The binder covers a patch on an Lrp/AsnC family transcriptional regulator from Pseudomonadota, where a helix bearing aspartates lies beside strands and loops. Methionines and leucines give the patch its nonpolar surface, while threonines and backbone groups offer hydrogen bonds.

Target sequence: MANDVQELDDIDQAILEALAGNARVSLKELAQQAGLSSPSAAERLRRLEERGVIKAFTIDLDPAAVGYPLQAIVRVRPLPGQLHIVERIIQEIPEIVECDKVTGEDCFIARLVVRSMAELDGILDRVAERAETNTSMIKSSPVKRRLPPLSRKR

Starting minibinder, 68 residues: DDSDVVEAFRPGRFQLLRHKDGTYSFALRDSPAHVPMTEEQFERLLKAIKAGDDAAFDAEYVKFLKSQ

This is the structural model for those sequences.
């Protein structure tokens, strides 16, 4: 049932926090921040990736800067019997940059980035025959994606 | 149902509403939430709708969202 999840020690936490602040940090700088030699920091980093603690290194992009000034949260509730079809449609829409299937009424909660309100209409139309939708436009994002608390220590 | 709404403009899946009490709002037709707006914001969006100027509409709508 439960996996053997090895606790993060203080060194692991320092590495993760340093990377969250700047993923382009050099191995040397990362080692200095973690109190390790460079070879030891490299080994720690490798193990964090192997354990799946670090899922990936990627970029955090500002959608407005690349031509997507509008974002929406769309709740999608498939009609009876349409769940798998709607899920497949959602997976095929590249403007949906994040989507979770949540508990309750087999609801999908999707984050969309769109270039125009007309584009939003077109996306919603792709699920409209097979699902009910509820759309909220994003006004601002007061919390950026960040690490969860890693330490229970003072 | 819409007894509070005096005037509505419904391009696509969104609507601009003028209410009996002199207030204005924006809504998406698939959402029950109405977002208050000023008369100035309403008139700027309405101008873009009447002109068929989608780029102007989108620009004004972005400004409206950021003012919230």
């Amino acid at each position: 049932m439960a996996n053997d999840v090895q606790e993060l020690d203080d060194i692991d936490q320092a590495i993760l926090e340093a990377l969250a602040g700047n993923a382009r940090v050099s191995l040397k700088e990362l080692a200095q921040q973690a109190g390790l030699s460079s070879p030891s920091a490299a080994e720690r980093l490798r193990r964090l990736e192997e354990r799946g603690v670090i899922k990936a290194f990627t970029i955090d992009l500002d959608p407005a800067a690349v031509g997507y000034p509008l974002q929406a949260i769309v709740r999608v509730r498939p009609l009876p019997g349409q769940l798998h079809i709607v899920e497949r449609i959602i997976q095929e829409i590249p403007e949906i940059v994040e989507c979770d299937k949540v508990t309750g009424e087999d609801c999908f909660i999707a984050r969309l980035v769109v270039r125009s309100m007309a584009e939003l209409d077109g996306i919603l139309d792709r699920v409209a025959e097979r699902a009910e939708t509820n759309t909220s436009m994003i006004k601002s994002s007061p919390v950026k994606r960040r690490l969860p608390p890693l330490s229970r220590k003072r | 149902d819409d007894s509070d709404v005096v005037e509505a403009f419904r391009p696509g899946r969104f609507q601009l509403l003028r209410h009996k009490d002199g207030t204005y709002s924006f809504a998406l037709r698939d959402s029950p939430a109405h977002v208050p707006m000023t008369e100035e914001q309403f008139e700027r969006l309405l101008k873009a709708i009447k002109a068929g100027d989608d780029a102007a509409f989108d620009a004004e709508y972005v400004k409206f969202l950021k003012s919230q």

All structures and binding effects described here are computed, not measured. Each step makes one replacement in the binder and compares it with the reference, meaning the best design up to that point.

## Step 1: Arg13Tyr

Relative to the reference, Arg13Tyr is predicted to bind about the same. In this binder loop, tyrosine keeps the backbone hydrogen bond to target Asp121 and the packing against Asp121 and Leu124, but gives up the salt bridge to Asp125. That charge pair seems dispensable, or else the ring makes up for it. Arg13 stays.

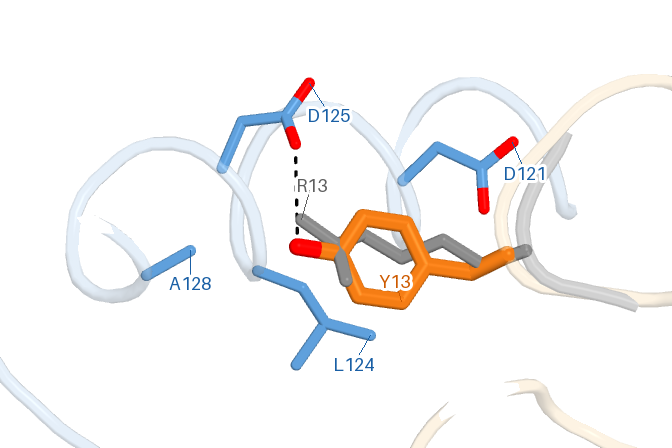
Arg13Tyr, with the old side chain in gray, the new one in orange, and target Asp121, Leu124 and Asp125 in blue. Throughout, dashed lines are the polar contacts of just the one model drawn; the text follows the consensus of the predictions, so the two can differ.

## Step 2: Gly12Ser

The Gly12Ser variant is expected to bind on par with the reference. Either loop residue only grazes target Asp121. Neighboring binder Arg13 loses its backbone hydrogen bond to that aspartate, apparently at little net cost. Gly12 is retained.

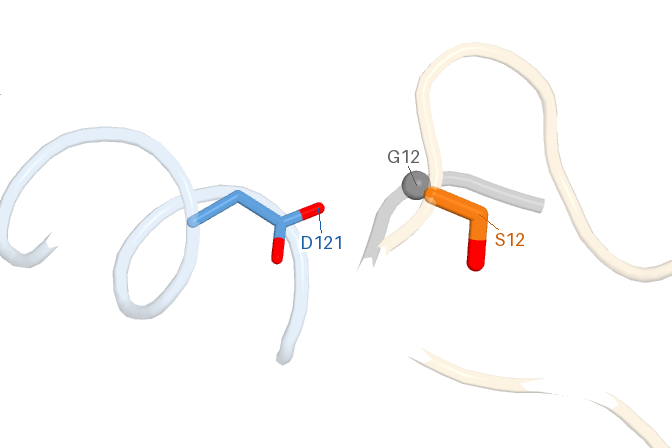
Gly12Ser beside target Asp121.

## Step 3: Leu28Tyr

In the model, Leu28Tyr leaves the stability of the complex about unchanged. From the binder's third strand, leucine rests on target Thr135 and Met137, and tyrosine also reaches Met117, Leu120 and Leu124. Binder Arg13 and Phe26 gain packing, while binder Leu65 loses target Met137. The wider contact brings no clear benefit, and Leu28 stays.

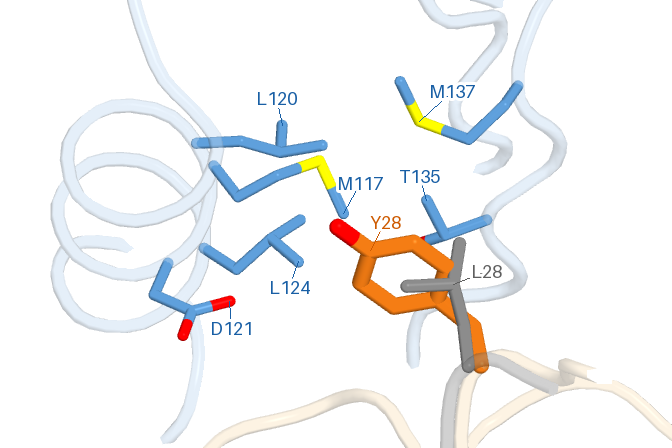
Leu28Tyr among target Met117, Leu120, Leu124, Thr135 and Met137.

## Step 4: Asp30Leu

The Asp30Leu variant's predicted grip on the target is far looser than before. The loop aspartate hydrogen-bonds to target Thr133 and Thr135, including the latter's backbone. Leucine's side chain cannot form these bonds, a likely cause of the loss, although the variant has no reliable placement to inspect. Asp30 is kept.

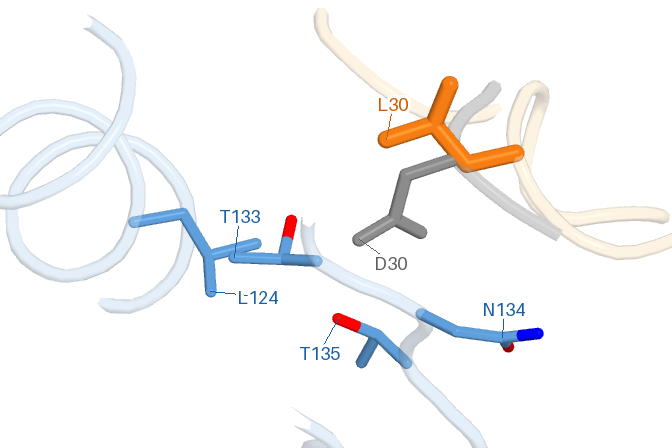
Asp30Leu next to target Thr133, Asn134 and Thr135.

## Step 5: Tyr61Lys

With Tyr61Lys, computed binding worsens sharply. Tyrosine, on the binder's second helix, lies against target Leu70, Met117 and Met137, whereas the lysine variant cannot be positioned with confidence. A flexible, charged side chain presumably suits this nonpolar cluster poorly. The reference is unchanged.

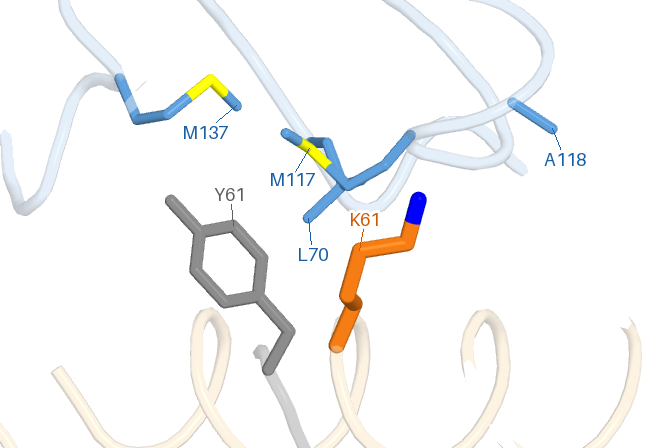
Tyr61Lys facing target Leu70, Met117 and Met137.

## Step 6: Val62Ala

Binding after Val62Ala is predicted to be greatly reduced. This second-helix valine touches target Pro69 and Leu70, and no trustworthy complex emerges with alanine. Since alanine generally suits helices, lost nonpolar packing is the likelier explanation. Val62 remains.

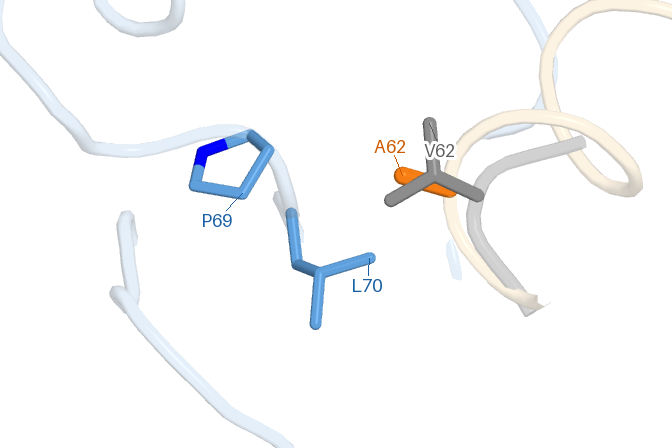
Val62Ala near target Pro69 and Leu70.

## Step 7: Leu65Pro

Relative to the reference, Leu65Pro is predicted to bind far worse. Leucine meets target Met137 from the second helix, and the variant's binding mode is uncertain. Proline lacks a backbone amide hydrogen, so it may distort the helix as well as remove that contact. Leu65 stays.

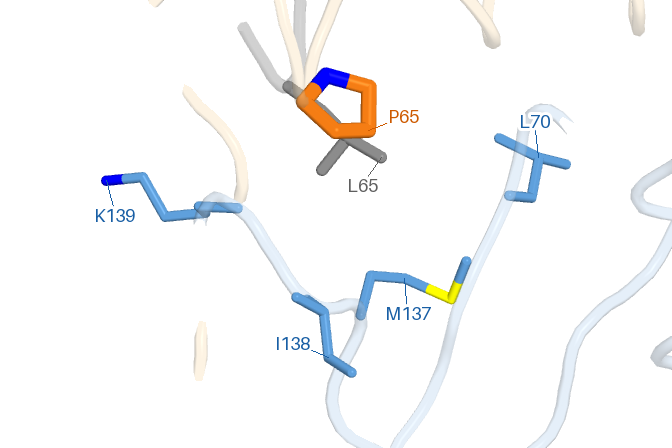
Leu65Pro with target Leu70, Met137, Ile138 and Lys139.

## Step 8: Asp58Gln

The Asp58Gln variant is expected to bind more weakly than the reference. Aspartate, also on the second helix, sits against target Ser116 and hydrogen-bonds to the backbone of Met117. A short, negative side chain may fit this start of a target helix better than a longer, neutral one, though no dependable structure of the variant confirms it. Asp58 is retained.

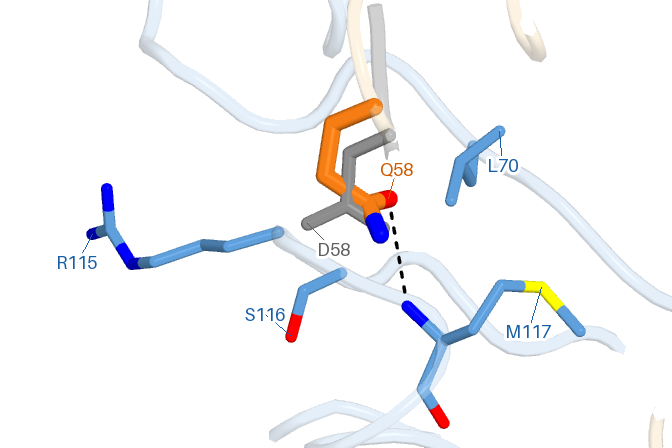
Asp58Gln beside target Ser116 and Met117.

## Step 9: Leu65Phe

Leu65Phe strongly destabilizes the modelled complex. Where leucine contacts target Met137, the phenylalanine variant gives no convincing bound arrangement. Nonpolar character alone is evidently insufficient, and leucine's branched shape may matter. The replacement is dropped.

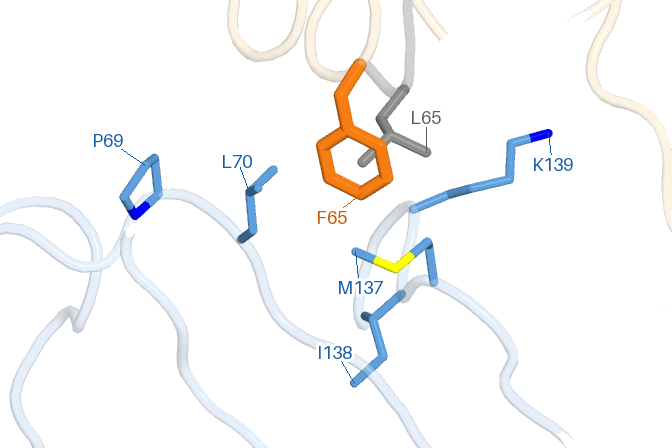
Leu65Phe near target Pro69, Leu70 and Met137.

## Step 10: Tyr61Phe

The Tyr61Phe variant's computed grip is tighter than before. Both rings contact target Leu70, Met117 and Met137, so the contacts alone do not explain the gain. Removing the hydroxyl plausibly improves the match to nonpolar surroundings, in keeping with the lysine result. This variant becomes the reference.

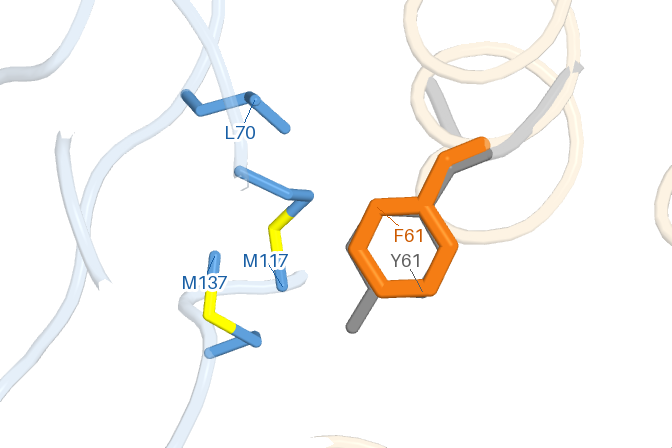
Tyr61Phe facing target Leu70, Met117 and Met137.

## Step 11: Leu65Trp

With Leu65Trp, predicted binding worsens. Tryptophan keeps target Met137, adds Leu70, Ile138 and Lys139, and hydrogen-bonds to the Ile138 backbone. However, binder Asp58 loses its bond to target Met117, binder Phe61 loses target Met137, and binder Val62 loses target Leu70. The large ring seems to gain its contacts at the expense of the rest of the helix. Leu65 is kept.

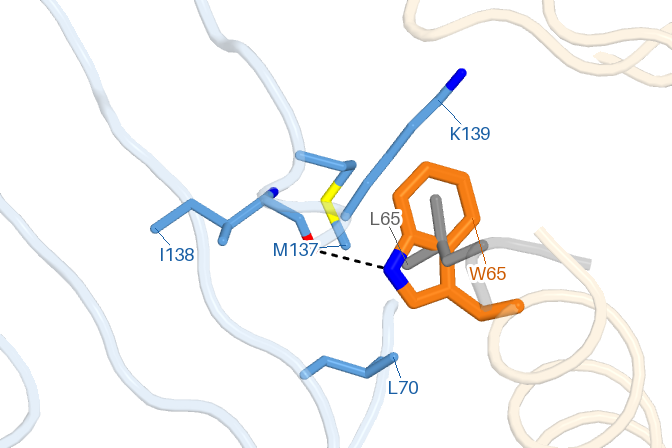
Leu65Trp among target Leu70, Met137, Ile138 and Lys139.

## Step 12: Ser31Tyr

Binding after Ser31Tyr is expected to be reduced. The loop serine only brushes target Asn134 and Thr135, while tyrosine settles against Thr135. Binder Arg13 now bonds to the backbone of target Asp121, in place of the bond from its own backbone to that residue. These changes do not clearly explain the decline. Ser31 stays.

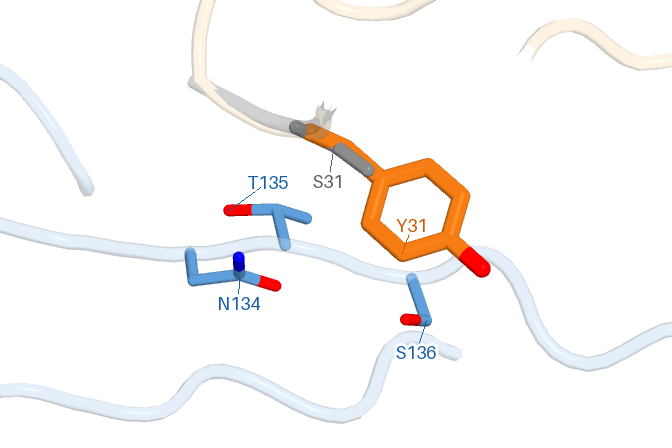
Ser31Tyr next to target Asn134, Thr135 and Ser136.

## Step 13: Arg13Trp

Relative to the reference, Arg13Trp is predicted to bind better. Tryptophan preserves the loop's contacts with target Asp121 and Leu124, reaches Ala128, and exchanges the Asp125 salt bridge for a hydrogen bond. Binder Phe26 also picks up target Met137. The indole may help by combining broader packing with a bond to Asp125, neither of which tyrosine provides. Trp13 joins Phe61 in the reference.

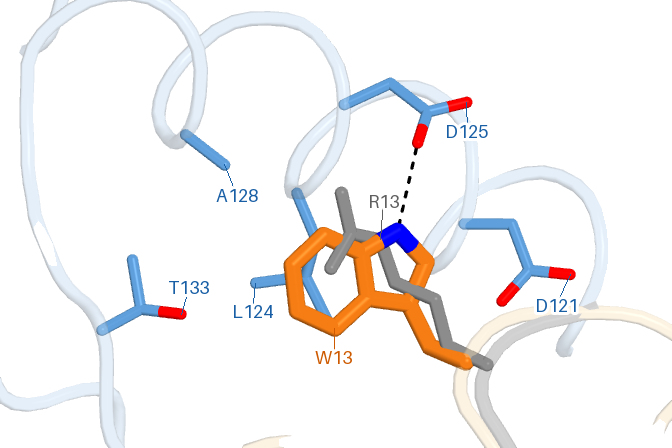
Arg13Trp along target Asp121, Leu124, Asp125 and Ala128.

## Step 14: Pro11Arg

The Pro11Arg variant is expected to bind more strongly than the reference. Proline, on the binder's first strand, scarcely reaches target Asp121, whereas arginine forms a salt bridge with it. This charge pair probably outweighs the loss of binder Phe26's contact with target Met137. Arg11 is carried forward.

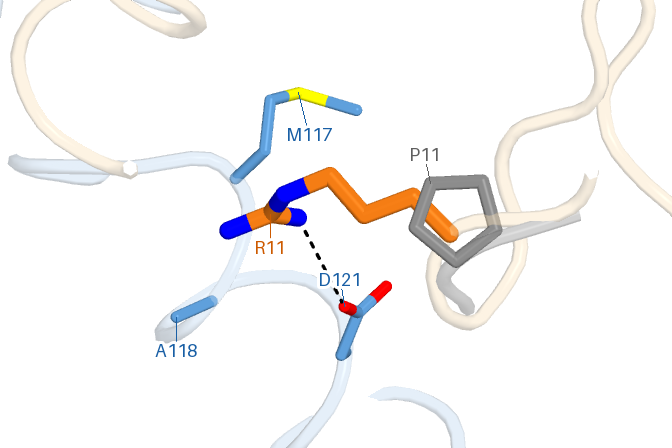
Pro11Arg near target Met117, Ala118 and Asp121.

## Step 15: Leu28Trp

Leu28Trp greatly destabilizes the predicted complex. Like tyrosine at this strand position, tryptophan adds target Met117, Leu120 and Leu124 to leucine's Thr135 and Met137, so contacts do not account for the different outcomes. The bulkier ring may crowd the site, although the reference has also changed since the tyrosine step. Leu28 remains.

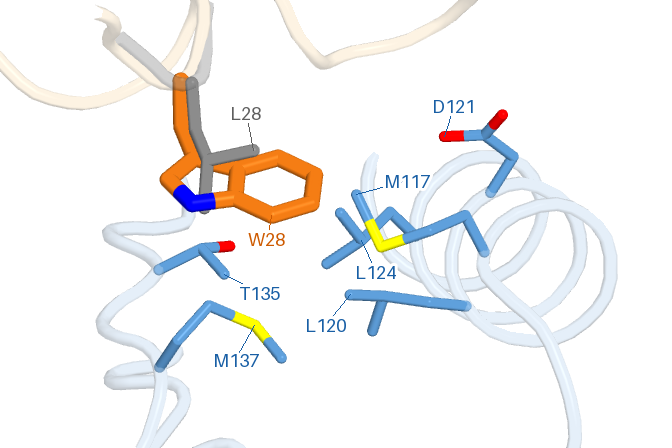
Leu28Trp among target Met117, Leu120, Leu124, Thr135 and Met137.

## Step 16: Trp13Asn

The Trp13Asn variant's modelled grip is looser than before. Asparagine adds a hydrogen bond to target Asp121 but no longer reaches Leu124, Asp125 or Ala128. Binder Arg11 loses its salt bridge, and binder Phe14 parts from target Met117. The small amide probably covers too little of the helix and may compete with Arg11 for the aspartate. Trp13 is kept.

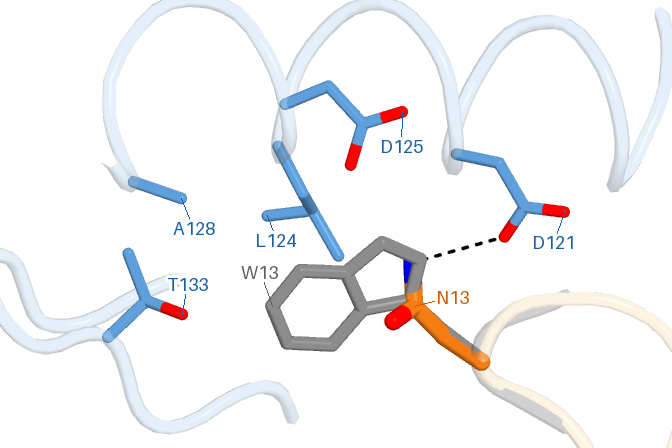
Trp13Asn along target Asp121, Leu124, Asp125 and Ala128.

## The resulting design

The best design overall combines Pro11Arg, Arg13Trp and Tyr61Phe. It is predicted to bind far better than the starting design, and its interface is modelled with confidence.

Final sequence: DDSDVVEAFRRGWFQLLRHKDGTYSFALRDSPAHVPMTEEQFERLLKAIKAGDDAAFDAEFVKFLKSQ

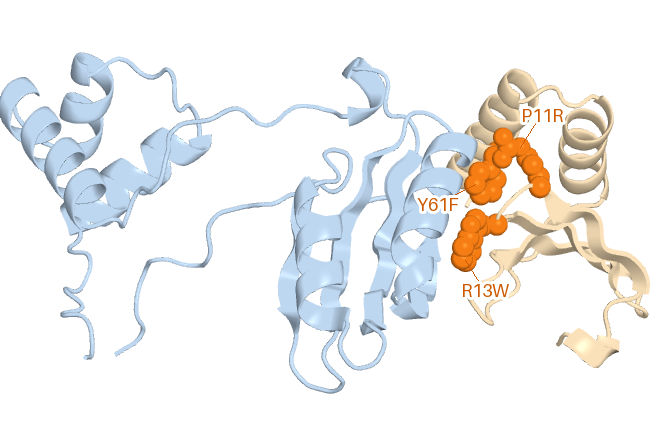
The final complex, with the target in pale blue, the binder in pale orange, and side chains that differ from the start as orange spheres.

## What the target wants

Over target Leu70, Met117 and Met137, the predictions favor well-fitted nonpolar side chains. The binder's second helix does best with Phe61, Val62 and Leu65, and its third strand accepts leucine or tyrosine at position 28. Binder Phe14 and Phe57 also cover target Met117, though neither is tested by replacement.

Along the target's acidic helix, the predictions favor arginine at binder position 11 to pair with target Asp121, and tryptophan at 13 to lie across Leu124 and Ala128 while bonding to Asp125. They also favor keeping binder Asp30 for hydrogen bonds to target Thr133 and Thr135, and binder Asp58 for the backbone of target Met117.

The binder changes to avoid, by these predictions, are lysine at 61, alanine at 62, proline or large aromatic rings at 65, tryptophan at 28, tyrosine at 31, asparagine at 13, and loss of the aspartate at 30 or 58. Touching more of the target is not enough by itself: a larger side chain appears to help only where its shape and chemistry fit the site.